Mutating a nanobody against a DUF4325 domain-containing protein

The target is a DUF4325 domain-containing protein from Bacteroidota.

Target sequence: MNTIQIKAHVGGTSTNDEGCTLKYLLFPYFRDNVPVMVSFKGTTPMSSSFFNSSFGELIDEFGYDTFKSVVLPRDITASHLNLIKMYIKMHQQNETA

Starting binder, a nanobody numbered sequentially rather than by an antibody scheme: EVQLVESGGGLVQAGGSLRLSCVASGITLKDNALAWYRQPPGNERDWVATIVRSYTDYADSVKGRFTVSRDNAKNTLYLQMNSLEPEDTATYYCWDTKNDIWGQGTLVTVSS

Here is the predicted structure of the unmutated complex.
């Protein structure tokens, strides 16, 4: 199983451009429905801009079930996980509006 | 009615071993990505290990000492902890990523 280390590819986790970089890296895994470990080592809690341009757009295109099966987090605190879950919940509420 | 219950924690001397169990009820763990996290005293709950199907992965601090496994017939996730160090002292939690459910935790204390 492959691992994507976020900090190896982006300067931070705060901008739309950084989020788009992560989206690009993850896109083949989502397209093929192939699990990948995503390492948060060295990152700070992601911004809503970063989330929206990465996981948010991937969820929009492939669905939440695919996101859960493909993105396997490692090197992450429970508090950062909870922030991401909050972004997902807000994103899904906006999608159903 | 849906819950995860950890057990197997306790006091152990450095260099010792423990096996933790996480029993699920109300859900089936088979094929789910499952994880162990731990919360040392005064610190955040942080990732320890993940199992999905036959794939396992570990935090660097536990690699080679801890082994995650699953028994689908018993609907149970395990964490075998060997060569324990005082720094492994923490409350250990299991997490079912698919259903987003955490257990209540089991305390492991490693004395020098």
């Amino acid at each position: 199983m492959n691992t994507i280390q976020i900090k190896a590819h982006v300067g931070g986790t705060s901008t739309n451009d950084e989020g788009c970089t992560l989206k690009y890296l993850l896109f083949p895994y989502f397209r093929d429905n192939v699990p990948v470990m995503v390492s948060f080592k060295g990152t700070t809690p992601m911004s809503s801009s970063f989330f929206n341009s990465s996981f948010g757009e991937l969820i929009d295109e492939f669905g939440y079930d695919t996101f859960k099966s493909v993105v396997l987090p490692r090197d992450i605190t429970a508090s950062h996980l909870n922030l991401i879950k909050m972004y997902i919940k807000m994103h899904q509420q906006n999608e159903t509006a | 009615e849906v819950q995860l219950v950890e057990s197997g924690g306790g006091l152990v001397q450095a260099g010792g071993s423990l096996r933790l169990s996480c029993v699920a009820s109300g859900i089936t763990l088979k094929d789910n990505a499952l994880a162990w996290y731990r919360q040392p005293p005064g610190n955040e709950r942080d990732w320890v290990a993940t199992i999905v199907r036959s794939y396992t992965d570990y935090a660097d601090s536990v690699k080679g000492r801890f082994t995650v496994s699953r028994d689908n017939a018993k609907n149970t996730l395990y964490l075998q902890m060997n060569s324990l160090e005082p720094e492994d002292t923490a409350t250990y939690y299991c997490w079912d990523t698919k259903n987003d459910i955490w257990g209540q935790g089991t305390l492991v204390t490693v004395s020098s």

Every structure and binding outcome here comes from prediction, not measurement.

Is binding to the target lower or higher after mutating the binder from T to D at position 50?

Prediction: Much lower. T50, in CDR2, grazes the target's M37 and P73, and with aspartate there the binder cannot be placed reliably. A charge beside these nonpolar residues probably gives up water without finding a partner. The starting design remains the running best.

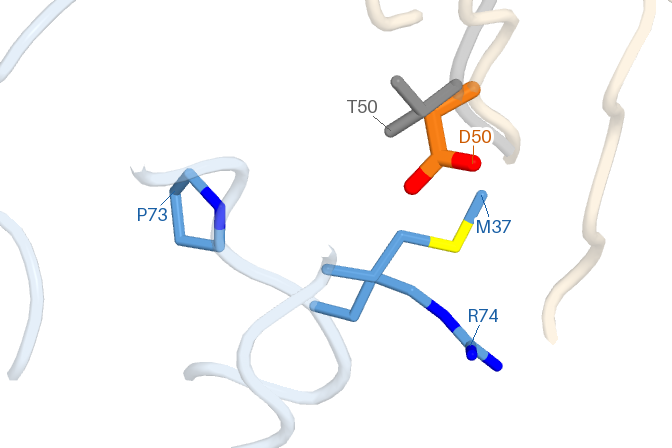
T to D at position 50 beside target M37, P73 and R74, with the old side chain gray, the new one orange and target residues blue. Here and below, any dashes link polar atoms that lie close in one sampled model; the text goes by what most predictions agree on, which may be fewer bonds.

Does the variant with W to D at position 95 lose affinity for the target?

Prediction: Yes, a great deal. W95, in CDR3, rests against the target's helical residues L81 and K85. The variant has no dependable binding position, plausibly because a small, charged side chain cannot replace a broad hydrophobic ring. W95 stays.

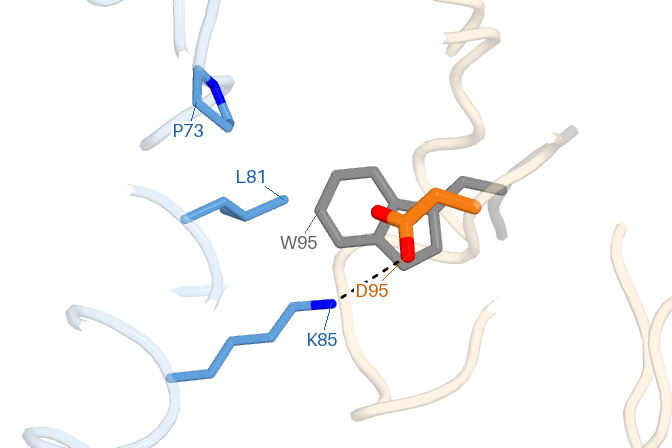
W to D at position 95, with target P73, L81 and K85.

How would Y to R at position 55 change the interaction with the target?

Prediction: It would weaken it. In CDR2, Y55 lies against the target's M1 and M37, whereas arginine keeps only M1. Elsewhere the binder gains packing through A33 and T50, but loses K98's hydrogen bond and D100's packing. Methionines likely prefer an aromatic neighbour to a charged one, and the mutation is dropped.

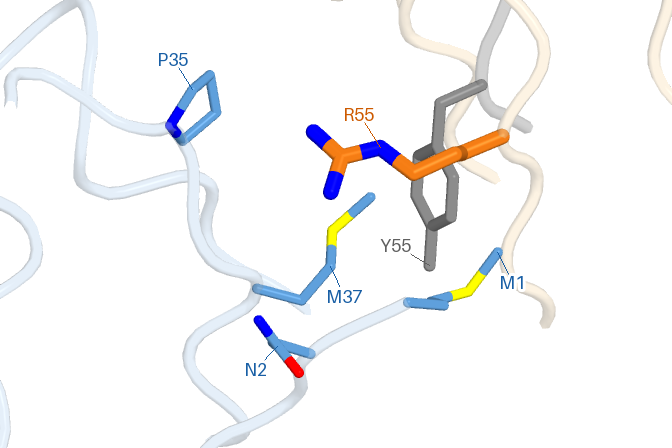
Y to R at position 55, with target M1, N2, P35 and M37.

What's the binding verdict on Y to F at position 55?

Prediction: Favorable, with stronger binding. Phenylalanine touches the same target residues, M1 and M37, so the contacts alone do not explain the gain. Perhaps the ring suits this greasy patch better without its polar hydroxyl. F55 joins the running best.

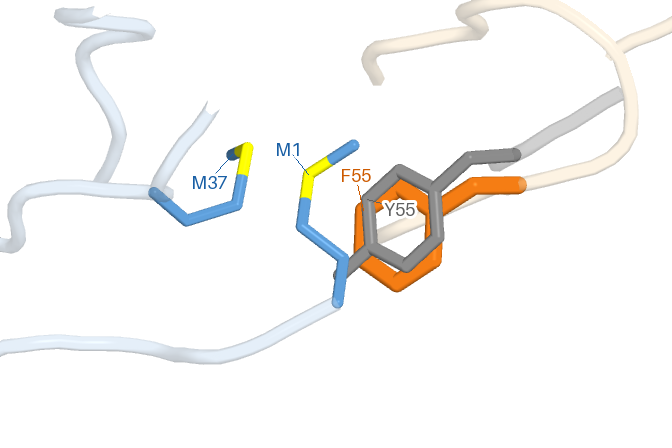
Y to F at position 55, with target M1 and M37.

Is K to H at position 98 deleterious to binding?

Prediction: Yes, deleterious. K98, in CDR3, hydrogen-bonds through its backbone to the target's K68, while histidine only brushes that residue. Since the lost bond belongs to the main chain, the side chain may act by shaping the loop. The running best keeps K98.

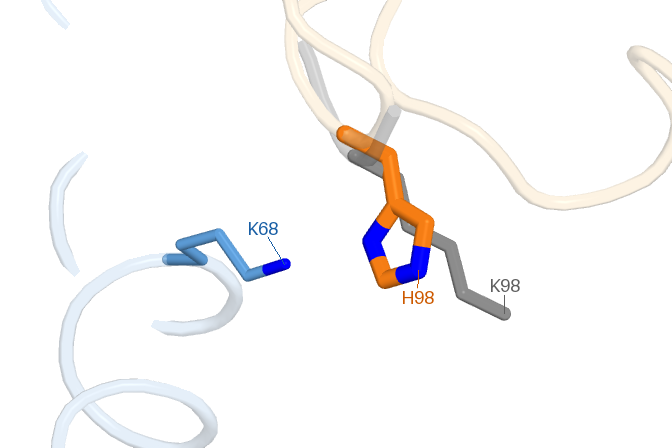
K to H at position 98, with target K68.

Does D to Q at position 57 hurt binding?

Prediction: Yes, it hurts. D57, in CDR2, sits against the target's M37 and forms a salt bridge with its R74. Glutamine touches both and hydrogen-bonds to target T3 and R74, but carries no charge. Binder Y37 gains a hydrogen bond to target I76 as W47 loses its own, and binder E44 loses one to target T77. Neutral bonds seem not to repay these losses, so D57 stays.

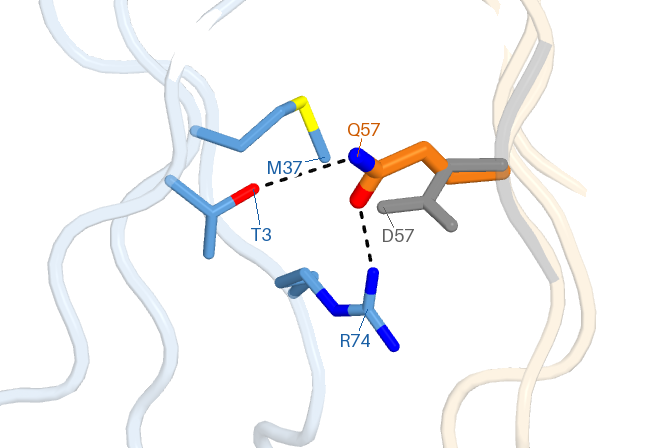
D to Q at position 57, with target T3, M37 and R74.

Is binding lower or higher after F to E at position 55?

Prediction: Lower. Glutamate still touches the target's M1 and hydrogen-bonds to its backbone, but lets go of M37. New packing by binder T50 and V52 does not compensate. Either charge at this position gives up M37, which suggests that a nonpolar ring spanning both methionines is what counts. F55 is retained.

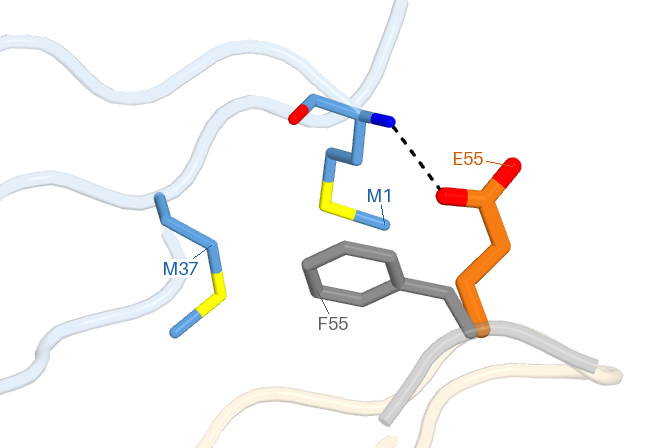
F to E at position 55, with target M1 and M37.

Does the variant with Y to W at position 58 lose affinity?

Prediction: Yes, affinity is lost. Y58, in CDR2, has only a glancing contact with the target's R74, while W58 makes a backbone hydrogen bond to it. That apparent gain leaves the decline unexplained. The running best keeps tyrosine.

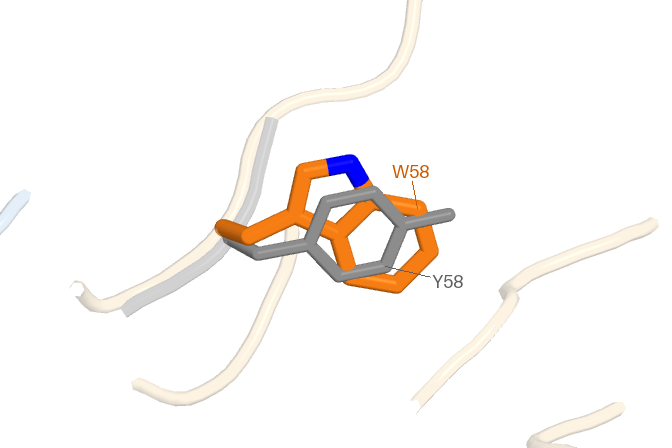
Y to W at position 58, with no target residue near enough to draw.

How would D to R at position 57 change the interaction?

Prediction: It would weaken it greatly. The aspartate that pairs with the target's R74 becomes a long, positive side chain, and no credible bound arrangement emerges. Attraction probably turns into repulsion, perhaps with crowding near target M37. The mutation is discarded.

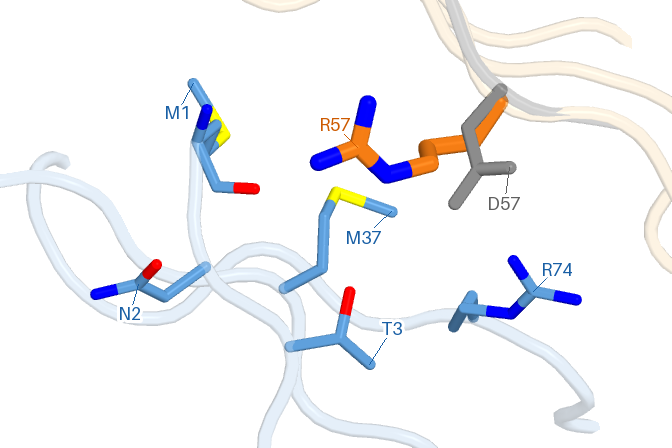
D to R at position 57, overlaid on the earlier design's pose, with target M1, N2, T3, M37 and R74.

What's the binding verdict on D to G at position 100?

Prediction: Unfavorable, with far weaker binding. D100, in CDR3, both leans on the target's K85 and forms a salt bridge with it. The glycine variant has no reliable placement. Removing the side chain presumably sacrifices that hold with nothing in exchange, and may loosen the loop. D100 stays.

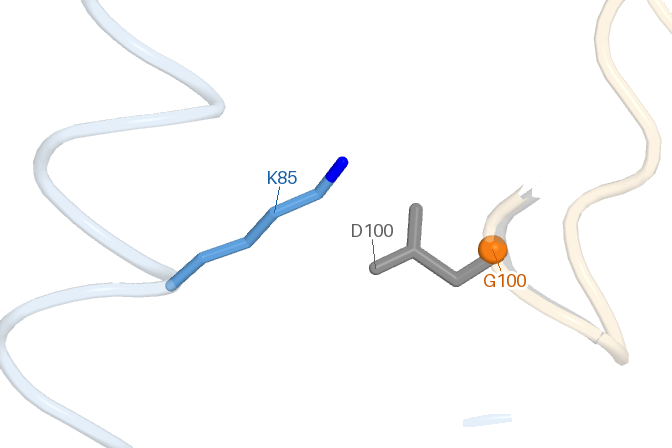
D to G at position 100, overlaid on the earlier design's pose, with target K85.

Is D to N at position 100 deleterious to binding?

Prediction: Yes, severely. Asparagine has nearly the shape of aspartate but cannot form a salt bridge with the target's K85, and the modelled complex becomes uncertain. A side chain this small appears to depend on charge for its grip. The running best is unchanged.

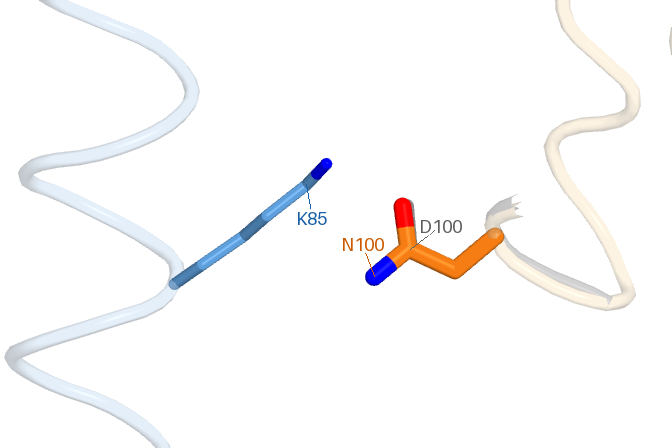
D to N at position 100, overlaid on the earlier design's pose, with target K85.

Does D to S at position 100 hurt binding?

Prediction: Yes, it hurts badly. Again there is no trustworthy structure from which to read new contacts. Serine can hydrogen-bond, but it is short and neutral, and likely offers too little to replace the pairing with target K85. Aspartate remains in place.

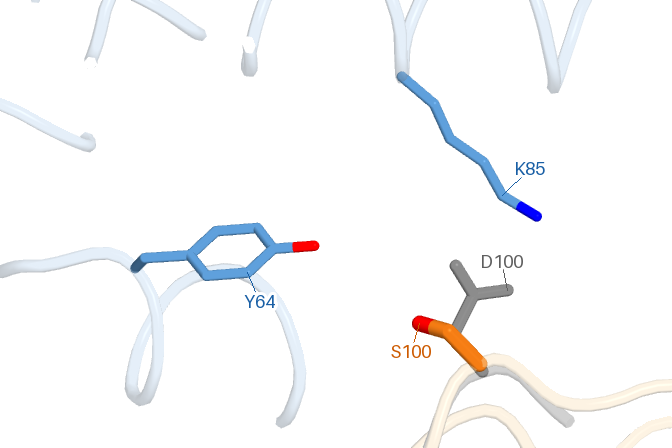
D to S at position 100, overlaid on the earlier design's pose, with target Y64 and K85.

Is binding lower or higher after D to Y at position 57?

Prediction: Much lower. The variant finds no convincing fit on the target. Tyrosine removes the charge facing target R74 and adds bulk beside M37. Together with glutamine and arginine, it suggests that this site prefers a short, acidic side chain, and D57 is kept.

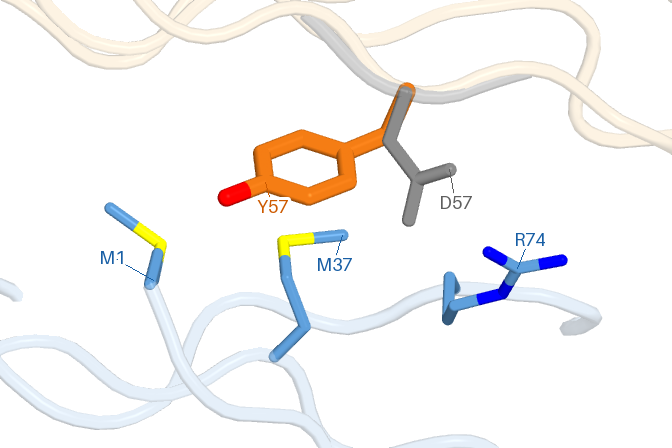
D to Y at position 57, overlaid on the earlier design's pose, with target M1, M37 and R74.

Does the variant with V to L at position 52 lose affinity?

Prediction: No, it gains affinity. In the running best, V52 of CDR2 only skims the target's M1 and L72. Leucine settles against target P35, so its extra reach probably fills a nonpolar gap that valine leaves open. L52 is carried forward alongside F55.

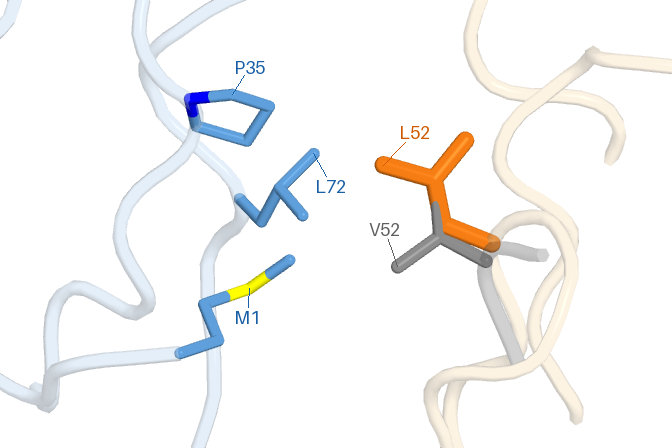
V to L at position 52, with target M1, P35 and L72.

How would T to N at position 97 change the interaction?

Prediction: It would strengthen it. T97, in CDR3, has no lasting contact with the target, whereas asparagine hydrogen-bonds to target K68 through both backbone and side chain. Binder K98 gives up its bond to that lysine, but binder L52, W95 and W102 gain packing against target L72, P73 and A78, respectively. The new polar attachment may seat the whole binder more snugly. N97 joins the running best.

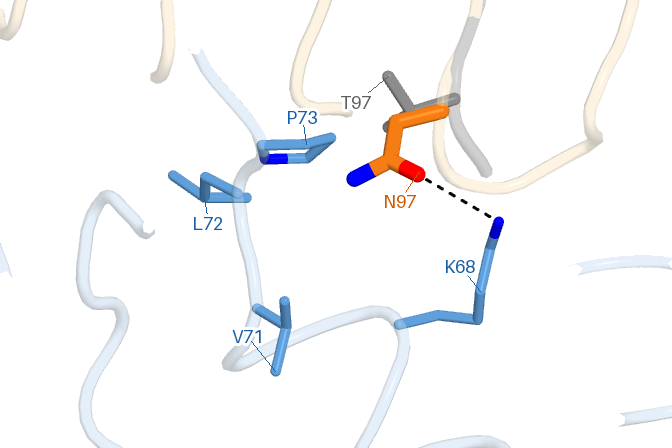
T to N at position 97, with target K68, V71, L72 and P73.

What's the binding verdict on N to Q at position 97?

Prediction: Indifferent, with no real change. The longer amide bonds instead to the target's backbone at K68 and V71, and binder K98 recovers its bond to K68. Binder D60 switches its salt bridge from target K41 to R74. This step seems to trade one polar network for a comparable one, so N97 stays.

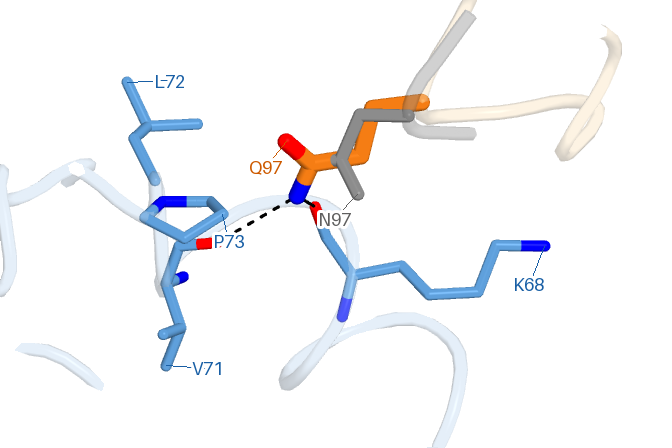
N to Q at position 97, with target K68, V71, L72 and P73.

Is F to W at position 55 deleterious to binding?

Prediction: No, it is about neutral. Tryptophan covers the target's M1 and M37 as phenylalanine does. Binder L52 picks up target M1, while binder D60 loses its salt bridge to target K41. The methionines apparently accept a larger ring without rewarding it, and the running best keeps F55.

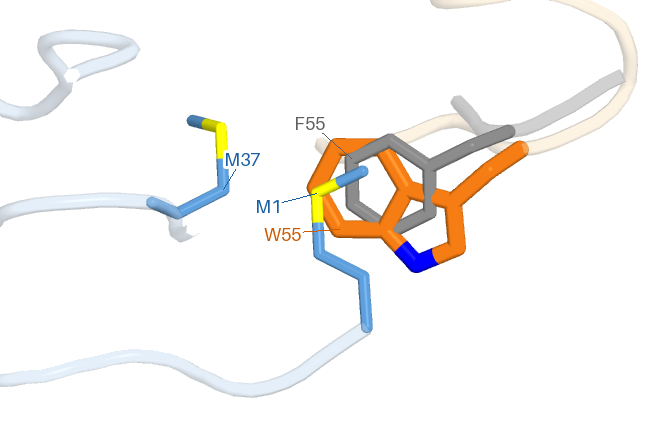
F to W at position 55, with target M1 and M37.

Does D to W at position 100 hurt binding?

Prediction: No, binding is essentially unchanged. The salt bridge goes, but tryptophan spreads across the target's F67, K68, L81, I84 and K85, with a backbone hydrogen bond to K85. Binder N97 loses its bonds to target K68 as K98 regains one, and binder W95 leaves target P73. Broad packing plausibly supplies the compensation that glycine, asparagine and serine cannot. With no net gain, D100 stays.

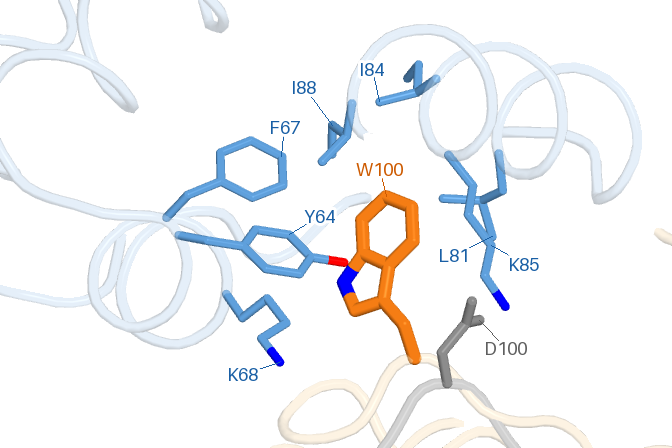
D to W at position 100, with target Y64, F67, K68, L81, I84, K85 and I88.

Is binding lower or higher after T to D at position 50, now made on the current running best?

Prediction: Much lower. By this step T50 rests against the target's M37, and aspartate again leaves the binder without a reliable placement. The mutations adopted elsewhere do not seem to offset the cost of a charge beside methionine. T50 is kept.

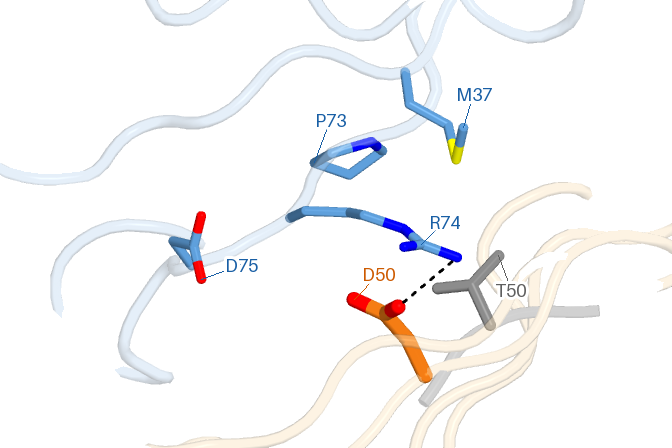
T to D at position 50, with target M37, P73, R74 and D75.

The best design overall combines Y to F at position 55, V to L at position 52 and T to N at position 97. It is predicted to bind far better than the start, and its interface is modelled with confidence.

Final sequence: EVQLVESGGGLVQAGGSLRLSCVASGITLKDNALAWYRQPPGNERDWVATILRSFTDYADSVKGRFTVSRDNAKNTLYLQMNSLEPEDTATYYCWDNKNDIWGQGTLVTVSS

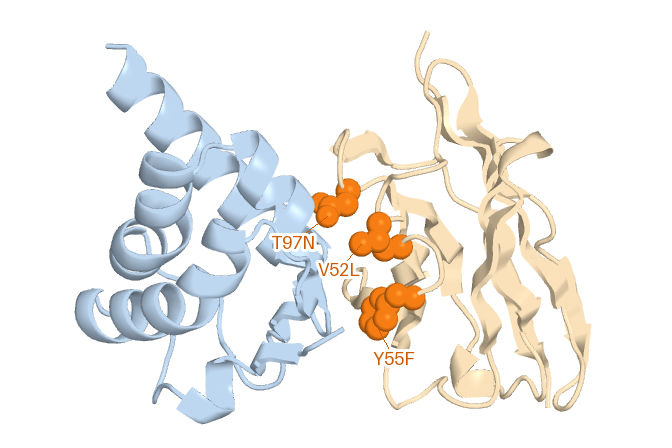
The final complex, with the target pale blue, the binder pale orange and side chains that differ from the start as orange spheres.

So what does this target want from a binder? In CDR2, the predictions favor nonpolar cover for the target's M1, P35, M37 and L72: phenylalanine or tryptophan at binder position 55, leucine at 52 and the uncharged threonine at 50. Beside these they favor aspartate at 57, paired with target R74.

In CDR3, they favor tryptophan at 95 against target P73 and L81, and an amide at 97 that hydrogen-bonds around target K68. Position 100 can take either aspartate, pairing with target K85, or tryptophan, with enough surface to make up for the charge. The binder's framework residues Y37, E44, R45, W47 and W102 line the target from R74 to L81 in the model, and binder D60 pairs with target K41, though no mutation tests their importance.

The predictions argue against aspartate at 50 or 95, either charge at 55, replacing the acid at 57, and small neutral residues at 100. They also disfavor tryptophan at 58 and histidine at 98, for less certain reasons.